# Recognition of Rap1 GTPase-GDP dissociation stimulator 1 by a nanobody

The starting design is a 121-residue nanobody set against a largely helical surface of Rap1 GTPase-GDP dissociation stimulator 1 from Percomorphaceae. The structures and binding effects described here, however plausible, are computed rather than measured.

Target sequence: MENLREALEKLKLASTDSTTDSMETSLDCLLTALAQNNTEASRKMQGMGVLPLLPTLLSPQSSCTPKVANIIAEMAKNEFMRNPCVEAGLIPPLVQLLNSSDQEVLLQTGRALGNICYDSRK

Starting nanobody, numbered sequentially rather than by an antibody scheme: QVQLVESGGGLVQAGGSLRLSCTASGYFSDINNMAWYRQAPGKERELVAAILSNGLIIYADSVKGRFTISRDNTKNTVSLQMDSLKPEDTAVYYCNADAFDDETGDLDDFWGQGTQVTVSS

Here is the predicted structure of the unmutated complex.
């Protein structure tokens, strides 16, 4: 959790800084944390105010976009995160990314949208 | 708990065809996003094809035009039709899905155990 907190703080700084390398390192840390304990990492990311930053990171021109979409897809595996993702404004930029020619962007964007919209009450 | 079971692998001559199937089982099984990956000896696992909950289909460049992914929601099955097979397609093929897990009550990540595909020259 200390590594996750440090990565989230660096992500907030990198989102205002033009360096892509720092951002990719922070995103990889988030993906690792989600892989280790998705529920705990998702709650921490929500609690630290990361969700409102994510729409600005979903640029079609950014090399980080597939990782950001992957993080969203992983968080949205949790039902308690789906409405927060919608409220953070993630749907419109994800829908725009469905026009991408990058296969990894398409995969992760499609996963993210599918998980955000998933209804377990079928 | 959801379990993913692959079938349809085997040995085939170059230029031949195989059809892989991945079936989700369990009391309440609901595949949301699904993909086929493959891993050849000494190589990293790579995406082959995906079929997503919104209907989007993705293929790796190396298999476009030769492989076709399809979903049968009535049988909760996703299939990969592999035509014009090459020795380079030799690998263990894995089914991967974001699927509803009855135990946790939410989506989780599932992998099948893999099925071997061997293409002889």
């Amino acid at each position: 959790m200390e590594n996750l907190r440090e990565a989230l703080e660096k992500l907030k700084l990198a989102s205002t800084d033009s360096t892509t390398d720092s951002m990719e390192t922070s995103l990889d840390c988030l993906l690792t944390a989600l892989a280790q304990n998705n529920t705990e990492a998702s709650r921490k990311m929500q609690g630290m105010g990361v969700l409102p930053l994510l729409p600005t990171l979903l640029s079609p021109q950014s090399s980080c976009t597939p990782k950001v979409a992957n993080i969203i897809a992983e968080m949205a595996k949790n039902e308690f995160m789906r409405n927060p993702c919608v409220e953070a404004g993630l749907i419109p930029p994800l829908v725009q990314l469905l026009n991408s020619s990058d296969q990894e962007v398409l995969l992760q964007t499609g996963r993210a949208l599918g998980n955000i919209c998933y209804d377990s009450r079928k | 708990q959801v379990q993913l079971v692959e079938s349809g692998g085997g040995l085939v001559q170059a230029g031949g065809s195989l059809r892989l199937s991945c079936t989700a089982s369990g009391y309440f099984s609901d595949i949301n996003n699904m993909a086929w990956y493959r891993q050849a000896p000494g190589k990293e696992r790579e995406l082959v094809a995906a079929i997503l909950s919104n209907g989007l289909i993705i293929y790796a460049d190396s298999v476009k035009g030769r492989f076709t992914i399809s979903r049968d929601n009535t049988k909760n099955t996703v299939s990969l039709q592999m035509d014009s097979l090459k020795p380079e397609d030799t690998a263990v093929y894995y089914c991967n899905a974001d699927a509803f897990d009855d135990e946790t009550g939410d989506l989780d990540d599932f992998w099948g155990q893999g099925t071997q595909v061997t293409v002889s020259s």

In CDR1, Asp30, Asn32 and Asn33 hydrogen-bond to the target between Arg111 and Tyr118. In CDR2, Leu52, Leu56 and Ile58 cover a helical patch formed by the target's Gln103, Leu106, Leu107 and Gly110. In CDR3, Asp98 pairs with the target's Lys77 and Arg111, Phe100 rests on Tyr118, and Asp106 and the nanobody's own Leu107 lie along the target's Lys77 to Glu79. Each mutant is made from the current lead, initially this design, and compared with it.

## D98E

The D98E mutant is predicted to bind better than the starting design and becomes the current lead. Glu98 keeps the CDR3 salt bridges to the target's Lys77 and Arg111. Its extra methylene may improve their geometry, enough to offset a closer approach to the target's acidic Glu74 and some lost contacts elsewhere.

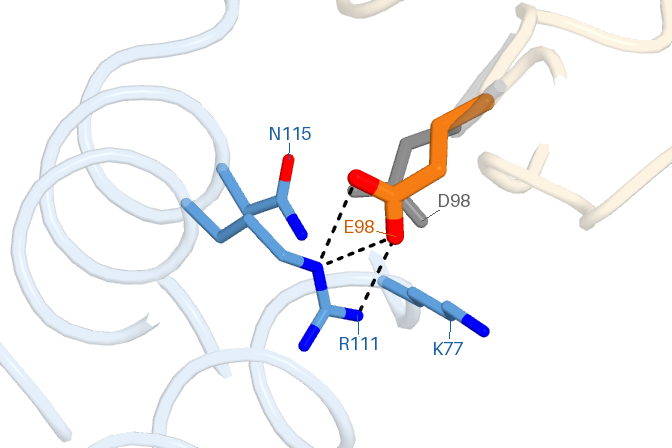
D98E, with the old side chain in gray, the new one in orange, and the target's Lys77, Arg111 and Asn115 in blue. Each close-up shows one of several predicted models, with close polar atoms joined by dashes; only those that persist from model to model count as bonds in the text.

## D109R

Relative to the current lead, D109R weakens the modelled association. Asp109 in CDR3 pairs with the target's Lys77 while lying near Glu74. Arginine pairs with Glu74 instead, but gives up Lys77 and brings positive charge close to Arg111, apparently a poor exchange.

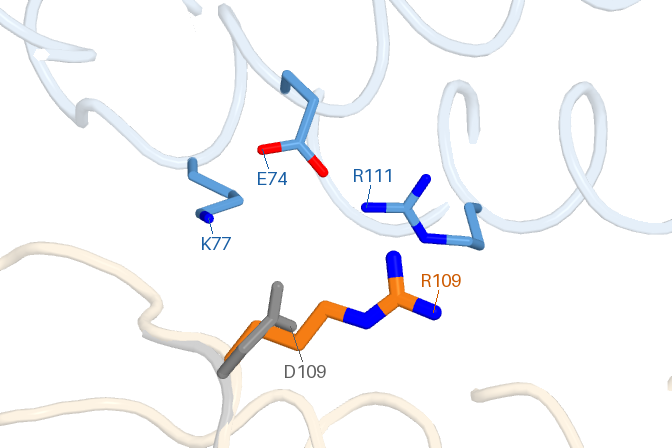
D109R beside the target's Glu74, Lys77 and Arg111.

## L56Y

L56Y weakens predicted binding. Leu56 in CDR2 touches the target's Leu106, and tyrosine keeps that contact while extending to the target's Leu98. The wider contact does not explain the loss, though placing a hydroxyl among leucines may carry a cost.

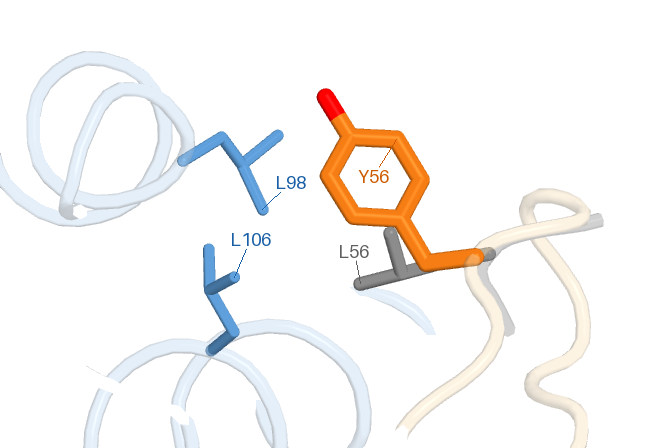
L56Y with the target's Leu98 and Leu106.

## D106N

Under D106N, computed binding is better, and the mutation is carried forward. In the current lead, Asp106 of CDR3 hydrogen-bonds to the backbone of the target's Glu79. Asparagine retains this bond, adds one to Asn78, and settles against Lys77 and Asn78. A neutral amide can both donate and accept hydrogen bonds, and it probably sits more easily beside a glutamate.

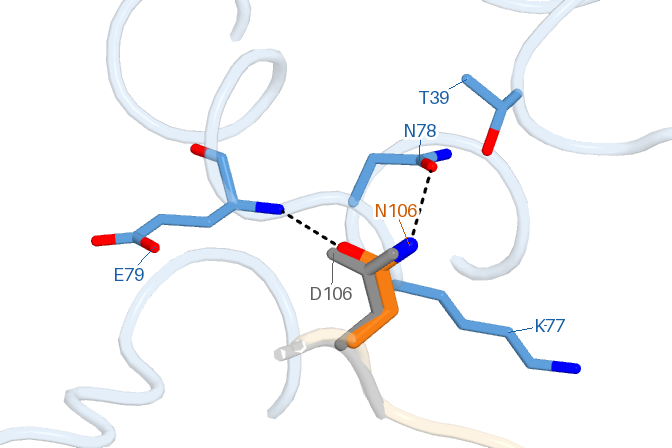
D106N with the target's Thr39, Lys77, Asn78 and Glu79.

## D109E

The D109E mutant is expected to be a worse binder than the current lead. The nanobody's Asp109 forms a salt bridge with the target's Lys77, whereas glutamate only grazes that lysine. The charge is conserved, but in this setting the longer side chain seems to misplace it.

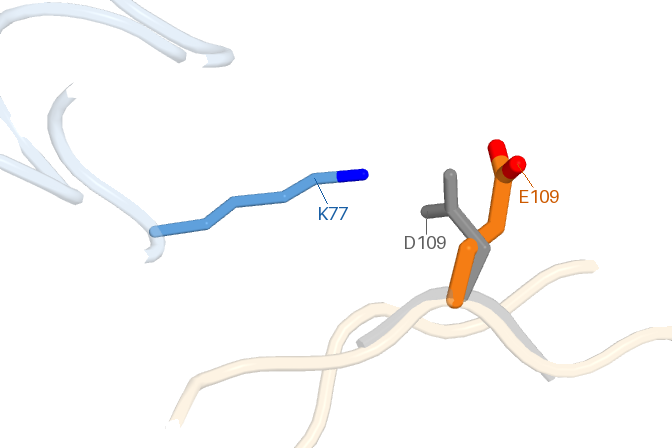
D109E next to the target's Lys77.

## N32Y

N32Y greatly weakens the predicted association. Asn32 in CDR1 hydrogen-bonds to the target's Asn115. Tyrosine gives this up to lie against Gly114 and Tyr118, bonding to the Gly114 backbone. The new contacts apparently cannot replace a compact amide matched to Asn115.

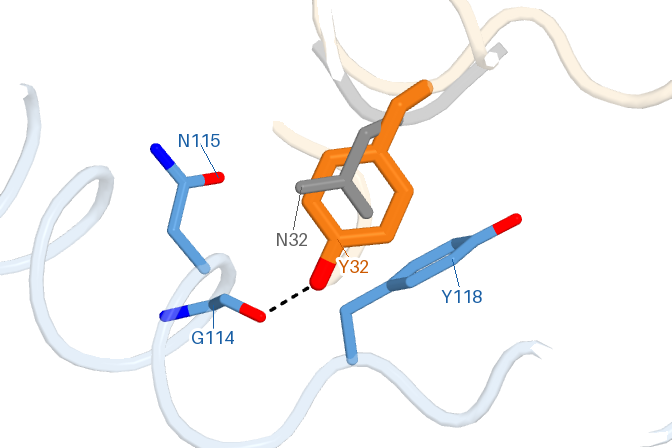
N32Y with the target's Gly114, Asn115 and Tyr118.

## N106W

N106W sharply reduces modelled binding. Tryptophan leans on the target's Asn38, Lys77 and Asn78, but lacks the hydrogen bonds that the nanobody's Asn106 makes to Asn78 and the Glu79 backbone. Contacts around the target's Tyr118 also rearrange. This loop appears to favor polar pairing over bulk.

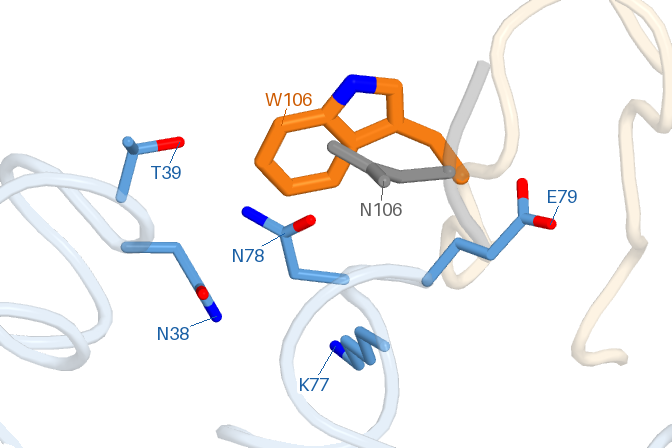
N106W among the target's Asn38, Thr39, Lys77, Asn78 and Glu79.

## I58R

With I58R, predicted binding is worse. Ile58 in CDR2 spans the target's Gln103, Leu106 and Leu107, and arginine loses the Leu106 contact. A flexible, charged side chain is probably a poorer cover for this mostly nonpolar patch than a branched hydrocarbon.

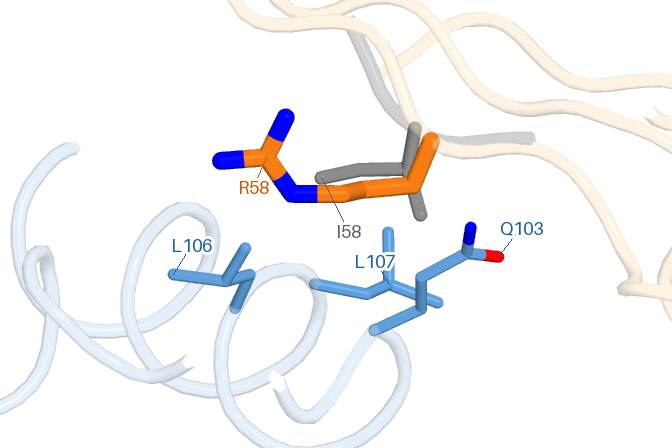
I58R against the target's Gln103, Leu106 and Leu107.

## L107S

The L107S mutant is predicted to bind far better and becomes the current lead, which now carries D98E/D106N/L107S. The nanobody's Leu107, in CDR3, presses against the target's Lys77, Asn115 and Tyr118. Serine gives up this packing, keeps the main-chain hydrogen bond to Lys77, and adds a bond to Asn115.

Elsewhere, the nanobody's Asn32 gains contacts with Gly114 and the Arg111 backbone, Ser29 replaces Asp30 in bonding to Tyr118, and Glu98 is no longer close to Glu74. The small polar residue may allow both loops to seat more closely.

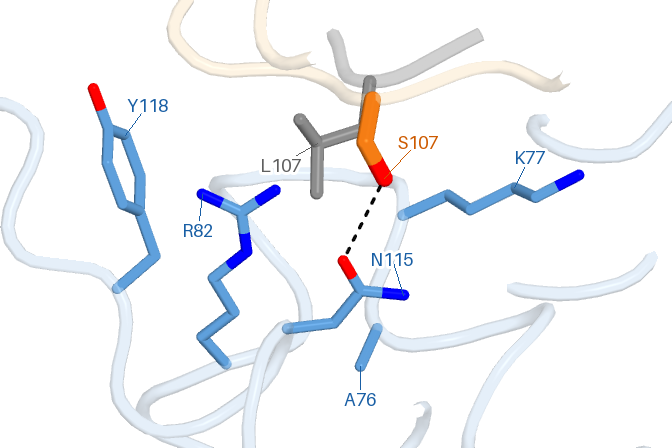
L107S with the target's Ala76, Lys77, Arg82, Asn115 and Tyr118.

## L56F

Relative to the current lead, L56F makes little difference to the computed association, so leucine stays. Like tyrosine, phenylalanine at this CDR2 position adds the target's Leu98 to the Leu106 contact. Neither ring gains from the extra reach. Their different outcomes could reflect the hydroxyl or the intervening changes to the lead.

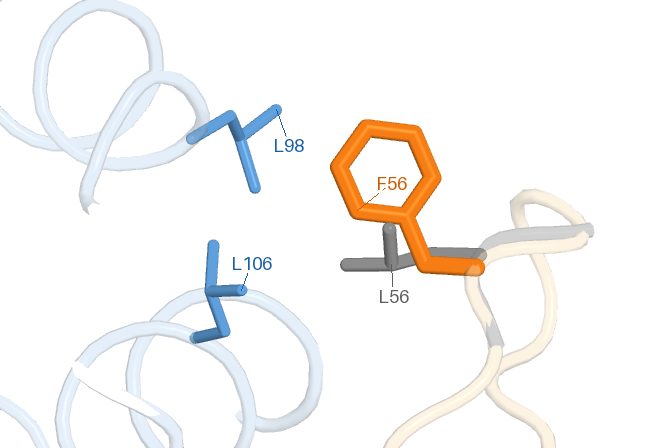
L56F with the target's Leu98 and Leu106.

## F100A

F100A greatly weakens predicted binding. In the current lead, Phe100 of CDR3 lies against the target's Arg82, Asn115 and Tyr118, of which alanine reaches only Tyr118. The nanobody's Asn32 also loses its hold on Arg111, Gly114 and Asn115, suggesting that the ring supports the neighboring polar contacts.

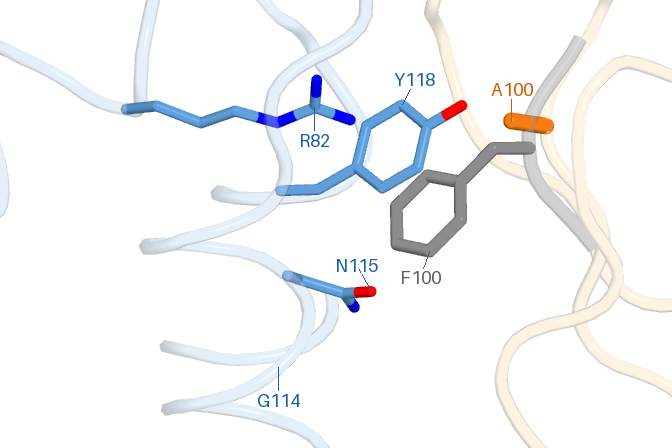
F100A with the target's Arg82, Gly114, Asn115 and Tyr118.

## D109E alongside Ser107

Under D109E on this lead, modelled binding is essentially unaffected, and aspartate is retained. The nanobody's Asp109 now pairs with both Lys77 and Arg111 of the target, and glutamate preserves these bridges while remaining near Glu74. The contrast with the earlier D109E mutant suggests that the extra length is tolerated when the ion pairs survive.

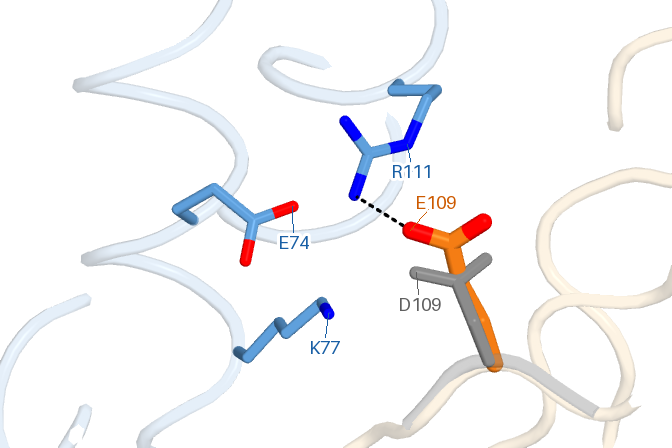
D109E beside the target's Glu74, Lys77 and Arg111.

## N32S

The N32S mutant is expected to bind less well than the current lead. Asn32 in CDR1 touches the target's Gly114 and bonds to Asn115 and the Arg111 backbone, while serine makes no lasting contact. Serine seems too short and tyrosine too bulky to take the amide's place.

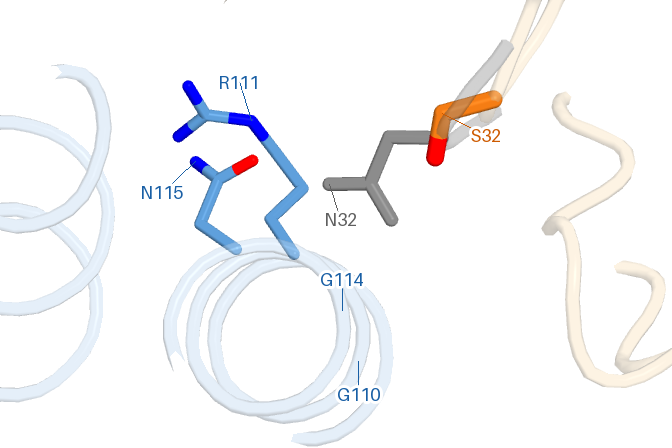
N32S with the target's Gly110, Arg111, Gly114 and Asn115.

## L52P

L52P leaves the predicted association about the same and is not kept. Leucine and proline at this CDR2 position both rest on the target's Gly110. Glycine leaves an open patch on the helix, which either nonpolar residue can apparently cover.

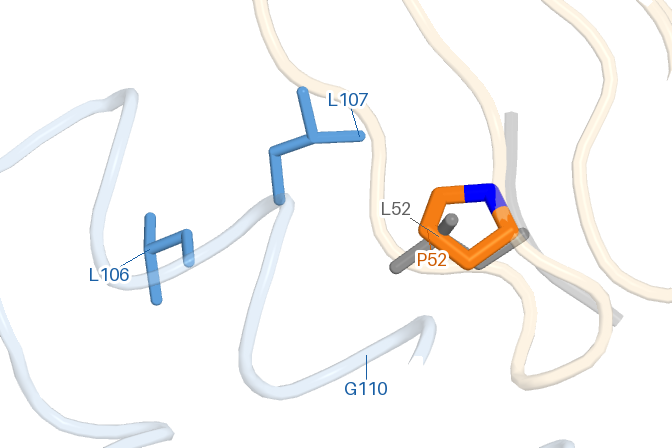
L52P near the target's Leu106, Leu107 and Gly110.

## D30T

D30T weakens computed binding. Asp30 in CDR1 lies against the target's Tyr118, and threonine keeps that contact while adding a hydrogen bond. These contacts do not account for the result, although the lost negative charge may matter near the target's basic Arg121 and Lys122.

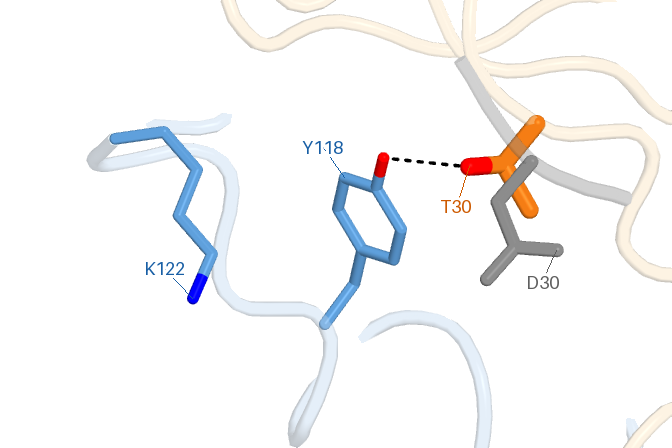
D30T with the target's Tyr118 and Lys122.

## F100L

Under F100L, predicted binding is far worse. Like alanine, leucine at this CDR3 position touches the target's Tyr118 but misses Arg82 and Asn115. The nanobody also loses the hydrogen bonds from Asn32 to the Arg111 backbone and from Ser107 to Asn115. Hydrophobicity alone seems insufficient where a broad, flat ring fits.

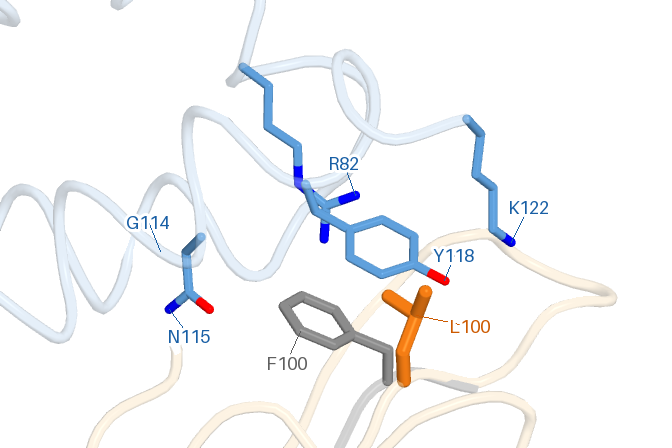
F100L with the target's Arg82, Gly114, Asn115, Tyr118 and Lys122.

## L56T

The L56T mutant is predicted to bind about as well as the current lead, which stands. Threonine loses the CDR2 contact with the target's Leu106 at no evident cost, implying that packing from this position contributes little.

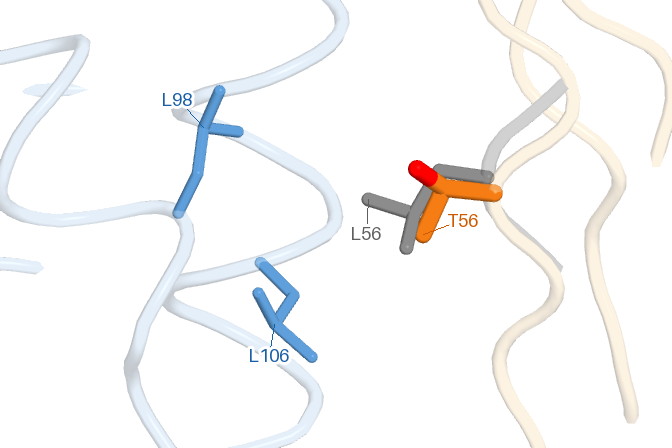
L56T near the target's Leu98 and Leu106.

## The resulting design

The best design overall carries D98E/D106N/L107S, all in CDR3. It is predicted to bind far better than the starting nanobody, and its interface is modelled with confidence.

Final sequence: QVQLVESGGGLVQAGGSLRLSCTASGYFSDINNMAWYRQAPGKERELVAAILSNGLIIYADSVKGRFTISRDNTKNTVSLQMDSLKPEDTAVYYCNAEAFDDETGNSDDFWGQGTQVTVSS

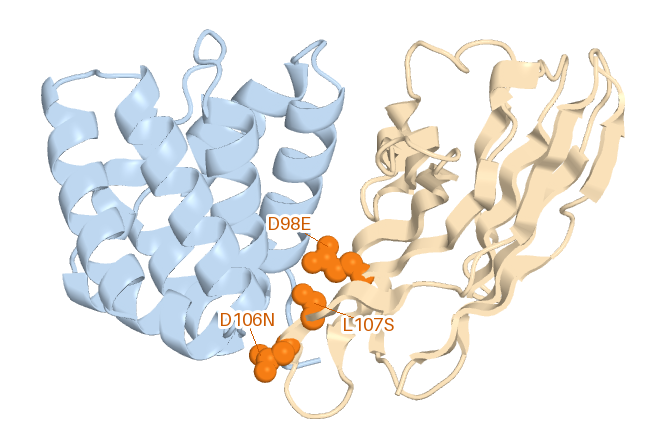
The final complex, with the target in pale blue, the nanobody in pale orange, and side chains that differ from the start as orange spheres.

## What this target wants from a binder

The predictions favor small polar residues around an aromatic anchor. The nanobody's Phe100 spans the target's Arg82, Asn115 and Tyr118, while Asn32 and Ser107 hydrogen-bond to Asn115 and nearby backbone. A neutral amide at nanobody position 106 suits the target's Asn78 and Glu79.

The target's Lys77 and Arg111 favor acidic partners, with glutamate preferred at nanobody position 98 and aspartate the more dependable choice at 109. The nanobody's Ile58 suits the target's leucine patch, and Asp30 is preferred to threonine beside Tyr118. Nanobody positions 52 and 56 allow some variation, but show no predicted gain.

The models argue against large aromatics at nanobody positions 32 and 106, shortening Asn32, replacing the Phe100 ring with an aliphatic group, arginine at 58 or 109, and tyrosine at 56. Across these mutants, well-placed hydrogen bonds and charges appear to matter more than added bulk.